Engineer: The target is a DUF3768 domain-containing protein from Alphaproteobacteria, and the binder is a nanobody.

Target sequence: MNDAAKIAILNDRARQTFMDCRVVITQGIQSLGETATAEILSAVQSFDAFTADNDPYGEHDFGKIIYAGTDVFWKWDYYDLDFTMHSPDPTDTTVTARVLTIMLAEEY

Starting design: QVQLVESGGALVQPGGSLRLSCAASGFTIRVIDMRWYRQAPGKEREWVAGMFPPIGTLSYEDSVKGRFTISRDDARNTVYLQMNSLKPEDTAVYYCNVKLHGEYWGQGTQVTVSS

Backbone model:
Amino acid sequence: MNDAAKIAILNDRARQTFMDCRVVITQGIQSLGETATAEILSAVQSFDAFTADNDPYGEHDFGKIIYAGTDVFWKWDYYDLDFTMHSPDPTDTTVTARVLTIMLAEEY
Amino acid sequence: QVQLVESGGALVQPGGSLRLSCAASGFTIRVIDMRWYRQAPGKEREWVAGMFPPIGTLSYEDSVKGRFTISRDDARNTVYLQMNSLKPEDTAVYYCNVKLHGEYWGQGTQVTVSS
Repeated sequence: MNDAAKIAILNDRARQTFMDCRVVITQGIQSLGETATAEILSAVQSFDAFTADNDPYGEHDFGKIIYAGTDVFWKWDYYDLDFTMHSPDPTDTTVTARVLTIMLAEEY
Repeated sequence: QVQLVESGGALVQPGGSLRLSCAASGFTIRVIDMRWYRQAPGKEREWVAGMFPPIGTLSYEDSVKGRFTISRDDARNTVYLQMNSLKPEDTAVYYCNVKLHGEYWGQGTQVTVSS
């Protein structure tokens, strides 16, 4: 299994469960209200619409959903465990802290 | 179209200061990690500093801590690297870097620290 496929598996698992990661919800998302935020989080967890055009490297590290006519982006970032720099190896969970950011498209 | 344009590199004496700029277009820097790297002649490109807005963190490589400061201007969509107490070993081409769907680099700006 190549590195992109390993990363996609780790990203999908963490996105679908919100386990083994930090989830960051931007102020733009929160300003839509608690109900909207909860529905957006659920839509991000269930996202599976990856294509060659929107996921050209096969990492499953970025996606777009539409909530009530509003474009919402989510993305993964990989840090070392101390959050001081990028992860030395995103395929290795023992050295990687995953952060999922959920934001309005205009914040991207 | 994502673009990064570095500027501000110059020839300076040891102990001097410079401020580098990285102007970003095609995305906003508000929630996007931005990184500075440098590459000295004959050496591998090395990470220097990072700004990580989602987690509210700034980070620096050990040899530049206390001398270099990363900052940003959201209105200008620009990230800065303030470099103080420059040493000859800081001589390098400095690059800014972002990872979005792909990884993007600027063309770099030359910093030379020499008497």

How does the nanobody sit?

Analyst: All structures and binding effects here are computed, not measured. Numbering runs sequentially along each chain, without an antibody scheme.

In CDR1, T28 hydrogen bonds to the backbone of target E107 and Y108, V31 meets target M103, and I32 rests against target K75 and Y108. Binder D33 hydrogen bonds to target Y79, close to the like charge of target D77.

In CDR2, F52 covers target Y79, T84 and M85, P54 touches target V24, and I55 lies among target R22, Y79, F83 and V99. Binder S59 hydrogen bonds to the target's T84 backbone, and framework W47 meets target M85. In CDR3, L100 contacts target Y108, and H101 contacts target F62.

Engineer: Call the running best design the reference, and build each trial on it. What does D to L at position 33 do?

Analyst: Predicted affinity decreases, and no reliable pose emerges. Leucine removes the like charge beside target D77 but cannot hydrogen bond to target Y79. That polar contact may be worth more than the repulsion costs, so D33 stays.

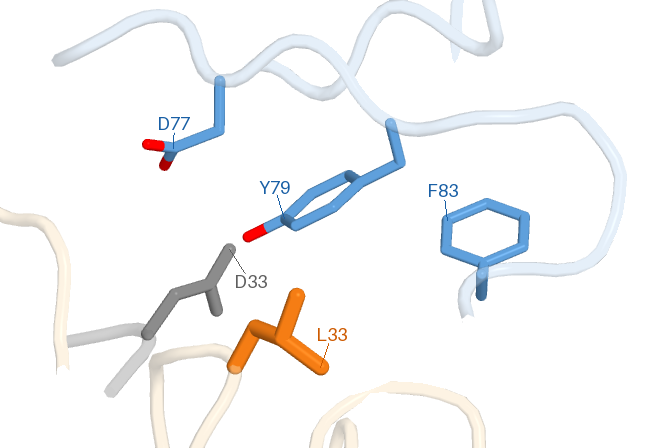
D to L at position 33 near target D77, Y79 and F83, with the old side chain gray, the new one orange and target residues blue. The close-ups each come from a single predicted structure, whose polar contacts are dashed; only those that persist from model to model count as bonds in the text.

Engineer: What about F to Y at position 52?

Analyst: This is a far better predicted binder and becomes the reference. The ring stays against target Y79 and T84, and the residue gains a hydrogen bond to the T84 backbone, plausibly the benefit of the added hydroxyl. It leaves target M85, which binder R35 picks up. CDR1 also adjusts: V31 gains target K75 and Y108, while I32 loses K75 and T28 loses hydrogen bonds to the target's tail.

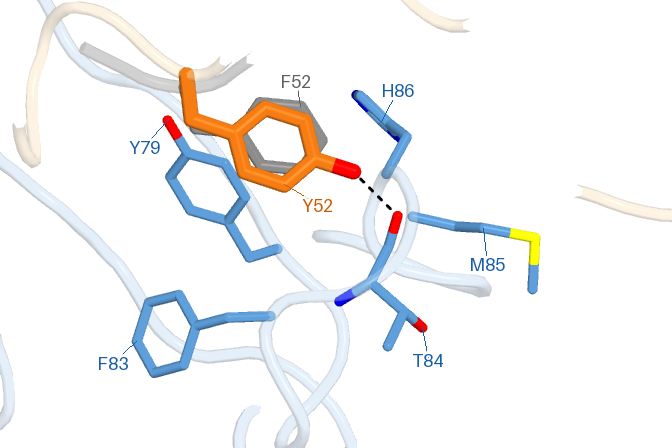
F to Y at position 52, beside target Y79, T84 and M85.

Engineer: And L to V at position 100?

Analyst: The predicted effect is negative, so leucine stays. Valine contacts target Y108, where leucine has no steady partner in this reference. However, binder V31 trades target K75 and Y108 for E107, and binder H101 loses target Y57. Those shifts may outweigh the local gain.

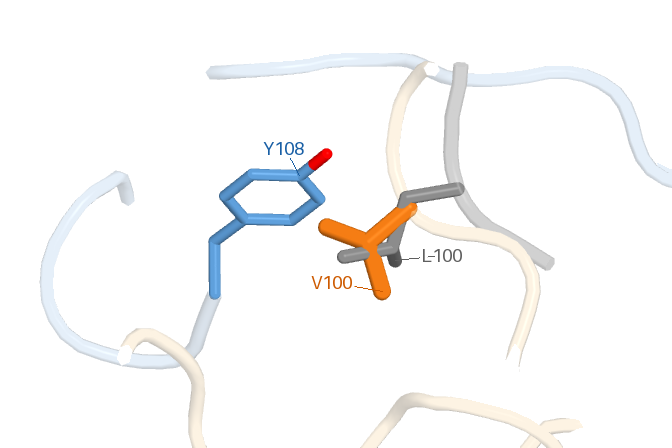
L to V at position 100 near target Y108, with the old binder laid onto the new pose.

Engineer: How does I to H at position 32 fare?

Analyst: It gives a poorer predicted binder and is dropped. Histidine settles against target K75 and Y108, whereas isoleucine now lacks a consistent contact. Binder V31 loses those same partners, so the CDR1 neighbours may be competing for one surface.

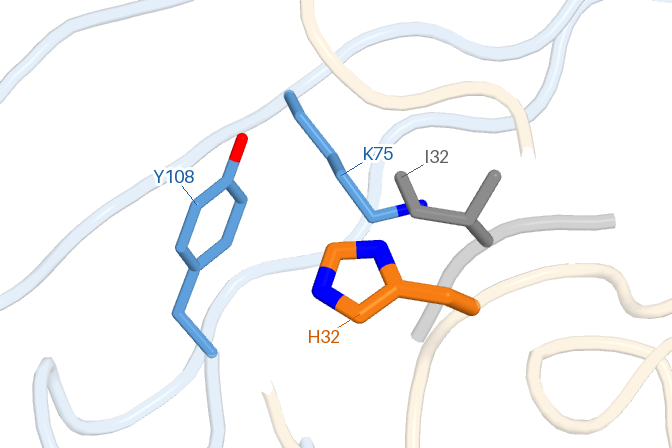
I to H at position 32, with target K75 and Y108.

Engineer: What happens with Y to P at position 52?

Analyst: It is predicted to be severely damaging, and the binder cannot be placed with confidence. Proline lacks the aromatic ring that lies on target Y79 and the hydroxyl suited to the target's T84 backbone. It may also distort CDR2. Tyrosine stays.

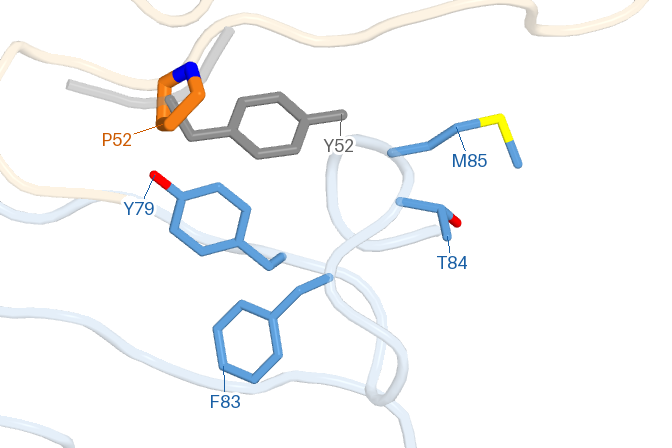
Y to P at position 52, laid onto the earlier pose near target Y79, T84 and M85.

Engineer: This trial combines R to S at position 30, I to F at position 55 and K to R at position 99. What follows?

Analyst: Predicted affinity decreases sharply, with no trustworthy pose, and none is kept. In the reference, binder R30 hydrogen bonds to the target's Y108 backbone, I55 fits against target R22, F83 and V99, and K99 meets target H86. A lost bond or an oversized ring could be responsible, but the effects cannot be separated.

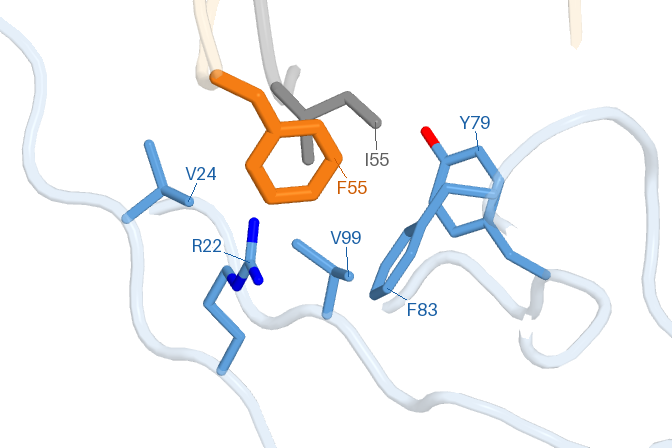
I to F at position 55, among target R22, Y79, F83 and V99.

Engineer: How about P to L at position 54, I to L at position 55 and S to T at position 59?

Analyst: Together they are predicted to be damaging, so the reference stands. Binder L54 presses on target T101, replacing proline's light, broad contact. L55 exchanges target R22 for Y79, and T59 only grazes target F83 and T84, as serine does. Binder V31 loses its packing and backbone hydrogen bond with target K75, which may contribute.

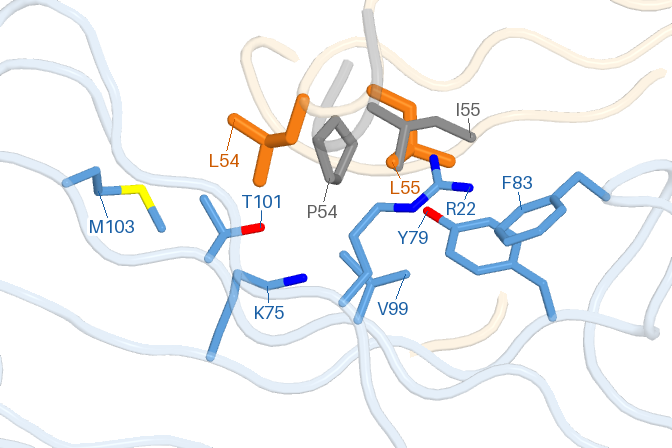
P to L at position 54 and I to L at position 55, near target Y79, F83, V99 and T101.

Engineer: What does R to S at position 35 give?

Analyst: It is predicted to be tolerated, with about the same affinity, and the reference is unchanged. Serine gives up arginine's contacts with target M85 and H86, and binder W47 loses its hydrogen bond to the target's T84 backbone. In possible compensation, binder D33 hydrogen bonds to target H86 and binder I55 reaches target Y79.

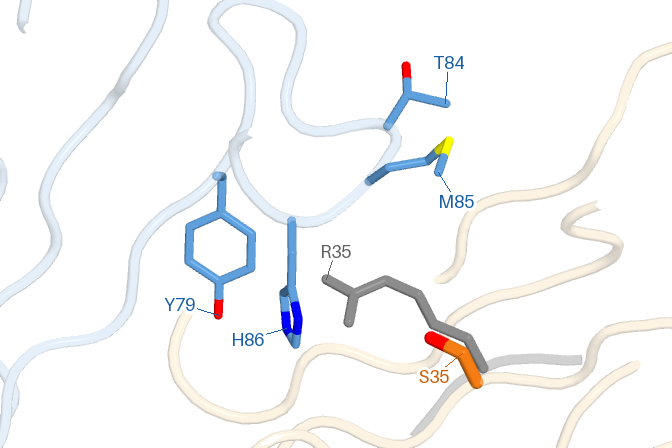
R to S at position 35, near target T84, M85 and H86.

Engineer: And R to K at position 35?

Analyst: The predicted effect is strongly negative, so arginine stays. Lysine only brushes target H86, and binder W47 loses both its bond and its packing with target T84. Positive charge alone is apparently insufficient, and binder D33 does not gain the bond it makes in the serine variant.

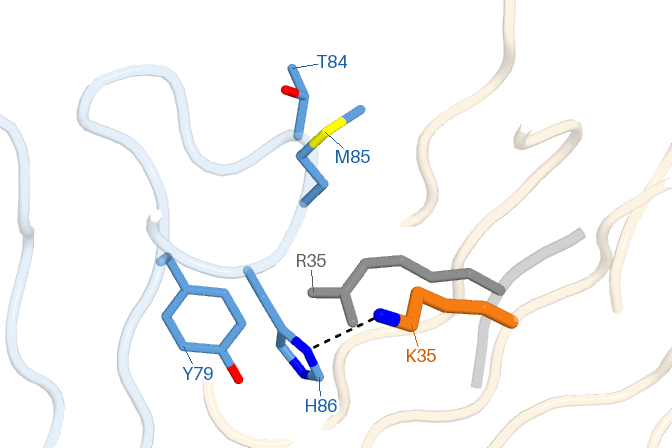
R to K at position 35, near target T84, M85 and H86.

Engineer: What about R to H at position 35?

Analyst: That is a much poorer predicted binder and is set aside. Histidine skims target H86 without holding M85, and binder W47 again loses its hydrogen bond. As with lysine, arginine's contacts go without binder D33 engaging target H86, which may explain the difference from serine.

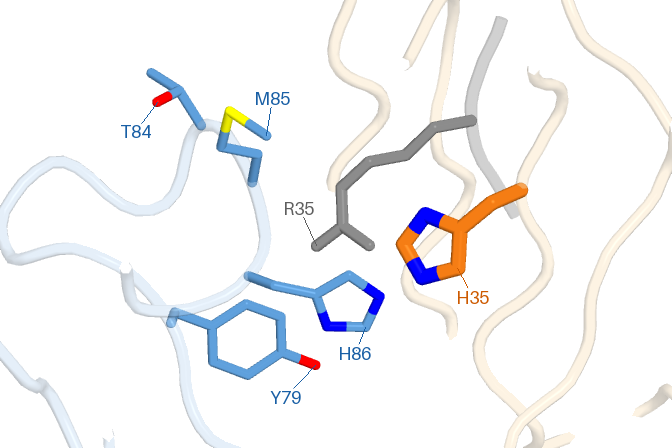
R to H at position 35, near target T84, M85 and H86.

Engineer: Take V to I at position 31, Y to F at position 52 and P to A at position 54 together. How do they fare?

Analyst: Predicted affinity decreases greatly, and none carries forward. The pose shifts. Binder I31 keeps target M103 but loses K75 and Y108, F52 lacks the bond to target T84, and A54 only grazes target V24 and T101. Binder R35, W47 and K99 also lose contacts, so no single edit can be blamed.

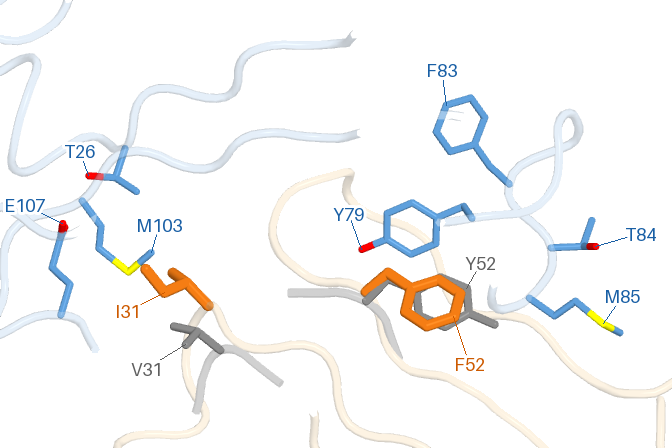
Y to F at position 52 and V to I at position 31, with target Y79, T84, M85 and M103.

Engineer: What does P to G at position 54 do?

Analyst: It is predicted to be highly damaging, so proline stays. Proline lightly touches target V24, K75, D77, Y79 and T101, while glycine retains only a trace of V24. Binder V31 also lets go of target K75. Proline's rigid ring may hold CDR2 in a shape that supports the surrounding interface.

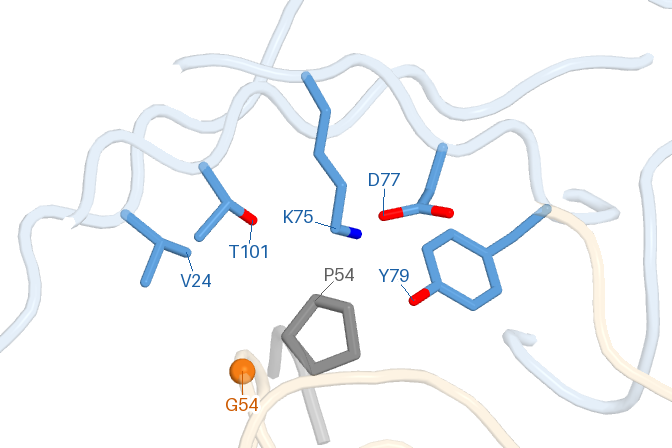
P to G at position 54, with target V24, K75, D77, Y79 and T101.

Engineer: And H to V at position 101?

Analyst: The predicted effect is very negative, with no dependable pose, and histidine is retained. In the reference, this CDR3 residue lies against target Y57 and hydrogen bonds to target D61. Valine's short, nonpolar side chain cannot supply that bond, a likely part of the cost.

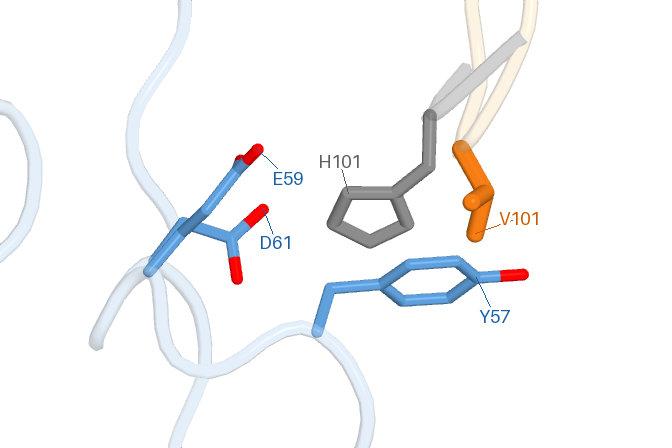
H to V at position 101, laid onto the earlier pose near target Y57, E59 and D61.

Engineer: What about P to L at position 54 alone?

Analyst: Predicted affinity decreases steeply, and the reference holds. Leucine sits more firmly on target V24 and T101, but binder V31 loses target K75 and binder H101 loses its bond to target D61. Since both glycine and leucine fare badly, proline's shape probably matters more than extra hydrophobic contact.

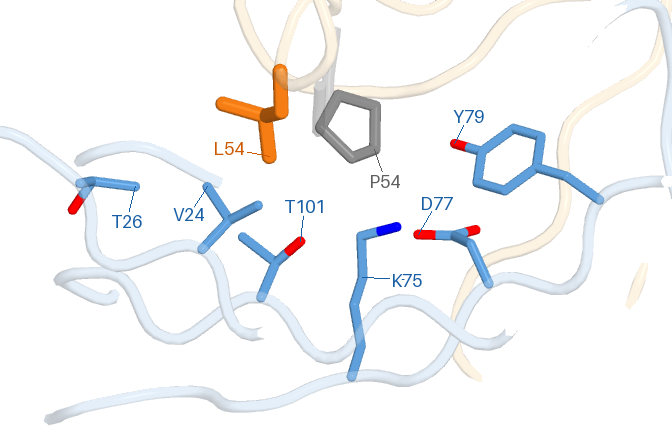
P to L at position 54, near target V24, K75 and T101.

Engineer: This trial has I to H at position 32, R to Q at position 35 and G to R at position 102. What is the result?

Analyst: The combination is predicted to be advantageous and becomes the reference. Binder R102 lies on target Y57 and forms a salt bridge with target E59, where glycine has no lasting contact. Binder H32 meets target K75 and Y108. Binder Q35 scarcely reaches target H86, but D33 bonds to that residue, as in the serine variant. The salt bridge is a plausible source of the gain, especially as H32 alone is unfavorable, but no variant isolates it.

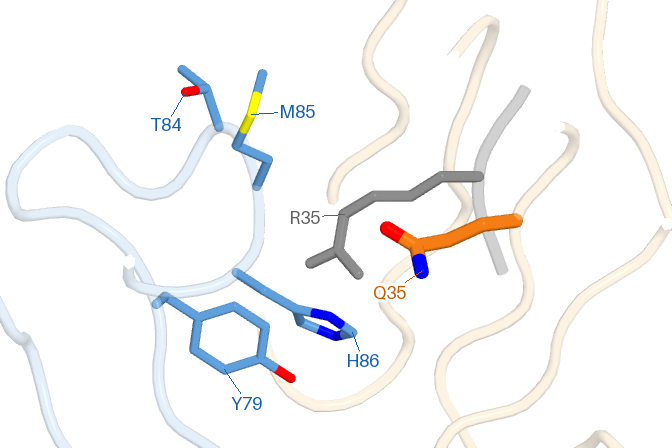
R to Q at position 35, near target T84, M85 and H86.

Engineer: How does L to V at position 100 fare on this reference?

Analyst: Predicted affinity increases, and valine joins the reference. It rests against target Y108, which leucine only brushes, and binder H101 gains a hydrogen bond to that tyrosine. Binder H32 loses target K75, and K99 loses target H86. The reversal from the earlier trial suggests that valine's value depends on the residues around it.

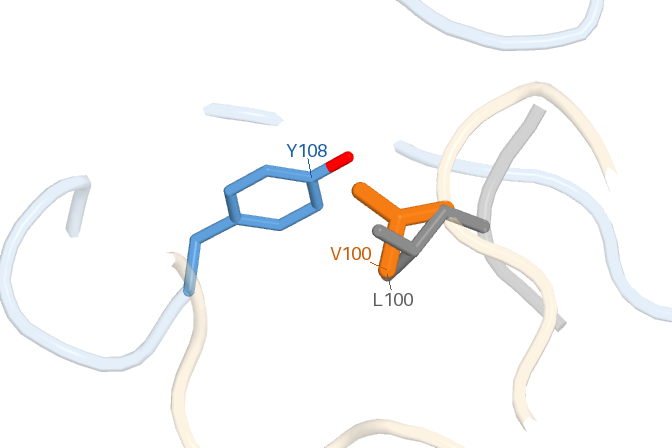
L to V at position 100, beside target Y108.

Engineer: And Y to F at position 52?

Analyst: Predicted affinity is essentially unchanged, so tyrosine stays. Both rings contact target Y79, M85 and H86. Tyrosine makes no bond to target T84 in this reference, which may be why its hydroxyl matters little here.

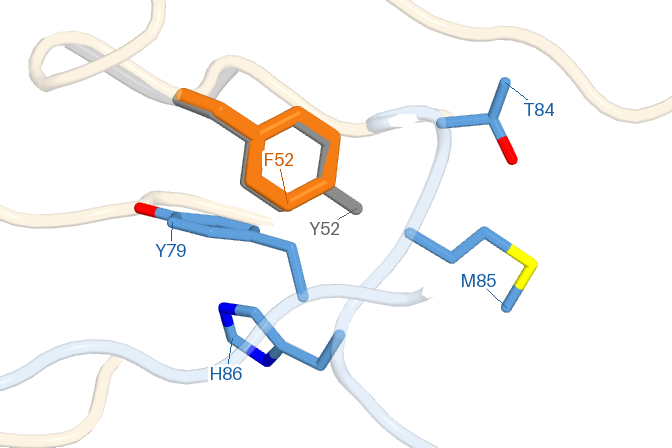
Y to F at position 52, with target Y79, T84, M85 and H86.

Engineer: What does I to L at position 55 do alone?

Analyst: It yields a better predicted binder, which becomes the reference. Leucine keeps target Y79, F83 and V99 and adds R22. Binder W47 regains target T84, while binder Y52 loses target M85. Leucine is the same size as isoleucine, so its different branching probably suits this largely hydrophobic patch.

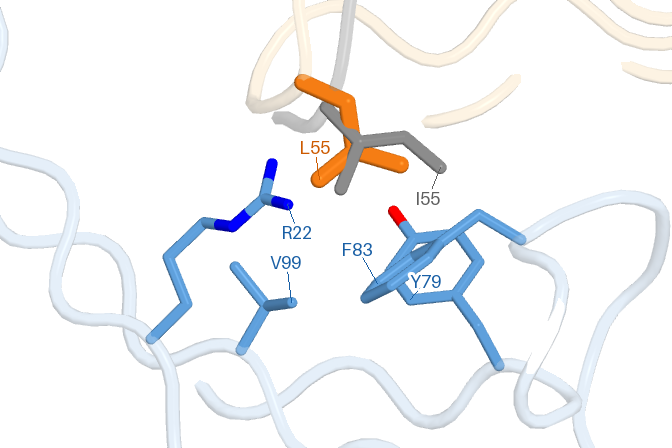
I to L at position 55, among target R22, Y79, F83 and V99.

Engineer: Which design is best overall?

Analyst: The one carrying H32, Q35, Y52, L55, V100 and R102. It is a far better predicted binder than the start, with a confidently modelled interface.

Final design: QVQLVESGGALVQPGGSLRLSCAASGFTIRVHDMQWYRQAPGKEREWVAGMYPPLGTLSYEDSVKGRFTISRDDARNTVYLQMNSLKPEDTAVYYCNVKVHREYWGQGTQVTVSS

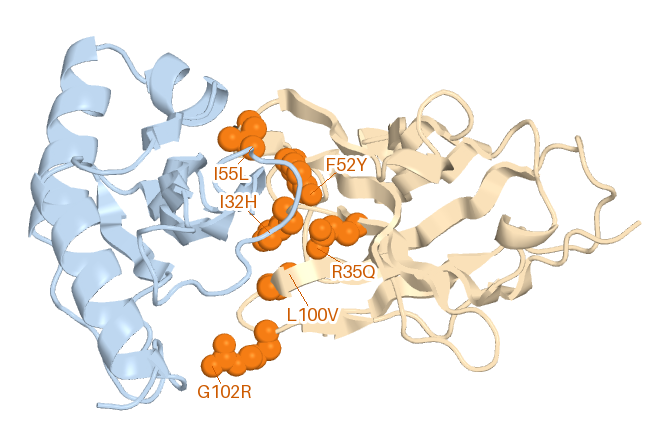
The final complex, with the target pale blue, the binder pale orange and side chains that differ from the start as orange spheres.

Engineer: What does this target want from a binder?

Analyst: In CDR2, the predictions favor an aromatic ring at position 52 against target Y79. Tyrosine bonds to the target's T84 backbone in the final design, though its advantage depends on context. They also favor proline at 54 and leucine at 55, the latter against target R22, Y79, F83 and V99. Binder W47 and S59 add support around target T84.

In CDR1, T28 holds the backbone of the target's tail, V31 engages target K75, and polar D33 bonds to target Y79 and H86. In CDR3, the predictions favor histidine at 101, ultimately bonded to target Y108. Arginine at 102 pairs with target E59 and is favored as a set with binder H32 and Q35. Valine at 100 helps only once that set is present.

The predictions argue against leucine at 33, lysine or histidine at 35, proline at 52, glycine or leucine at 54, and valine at 101. They also caution against gaining a local contact at the expense of binder V31's hold on target K75.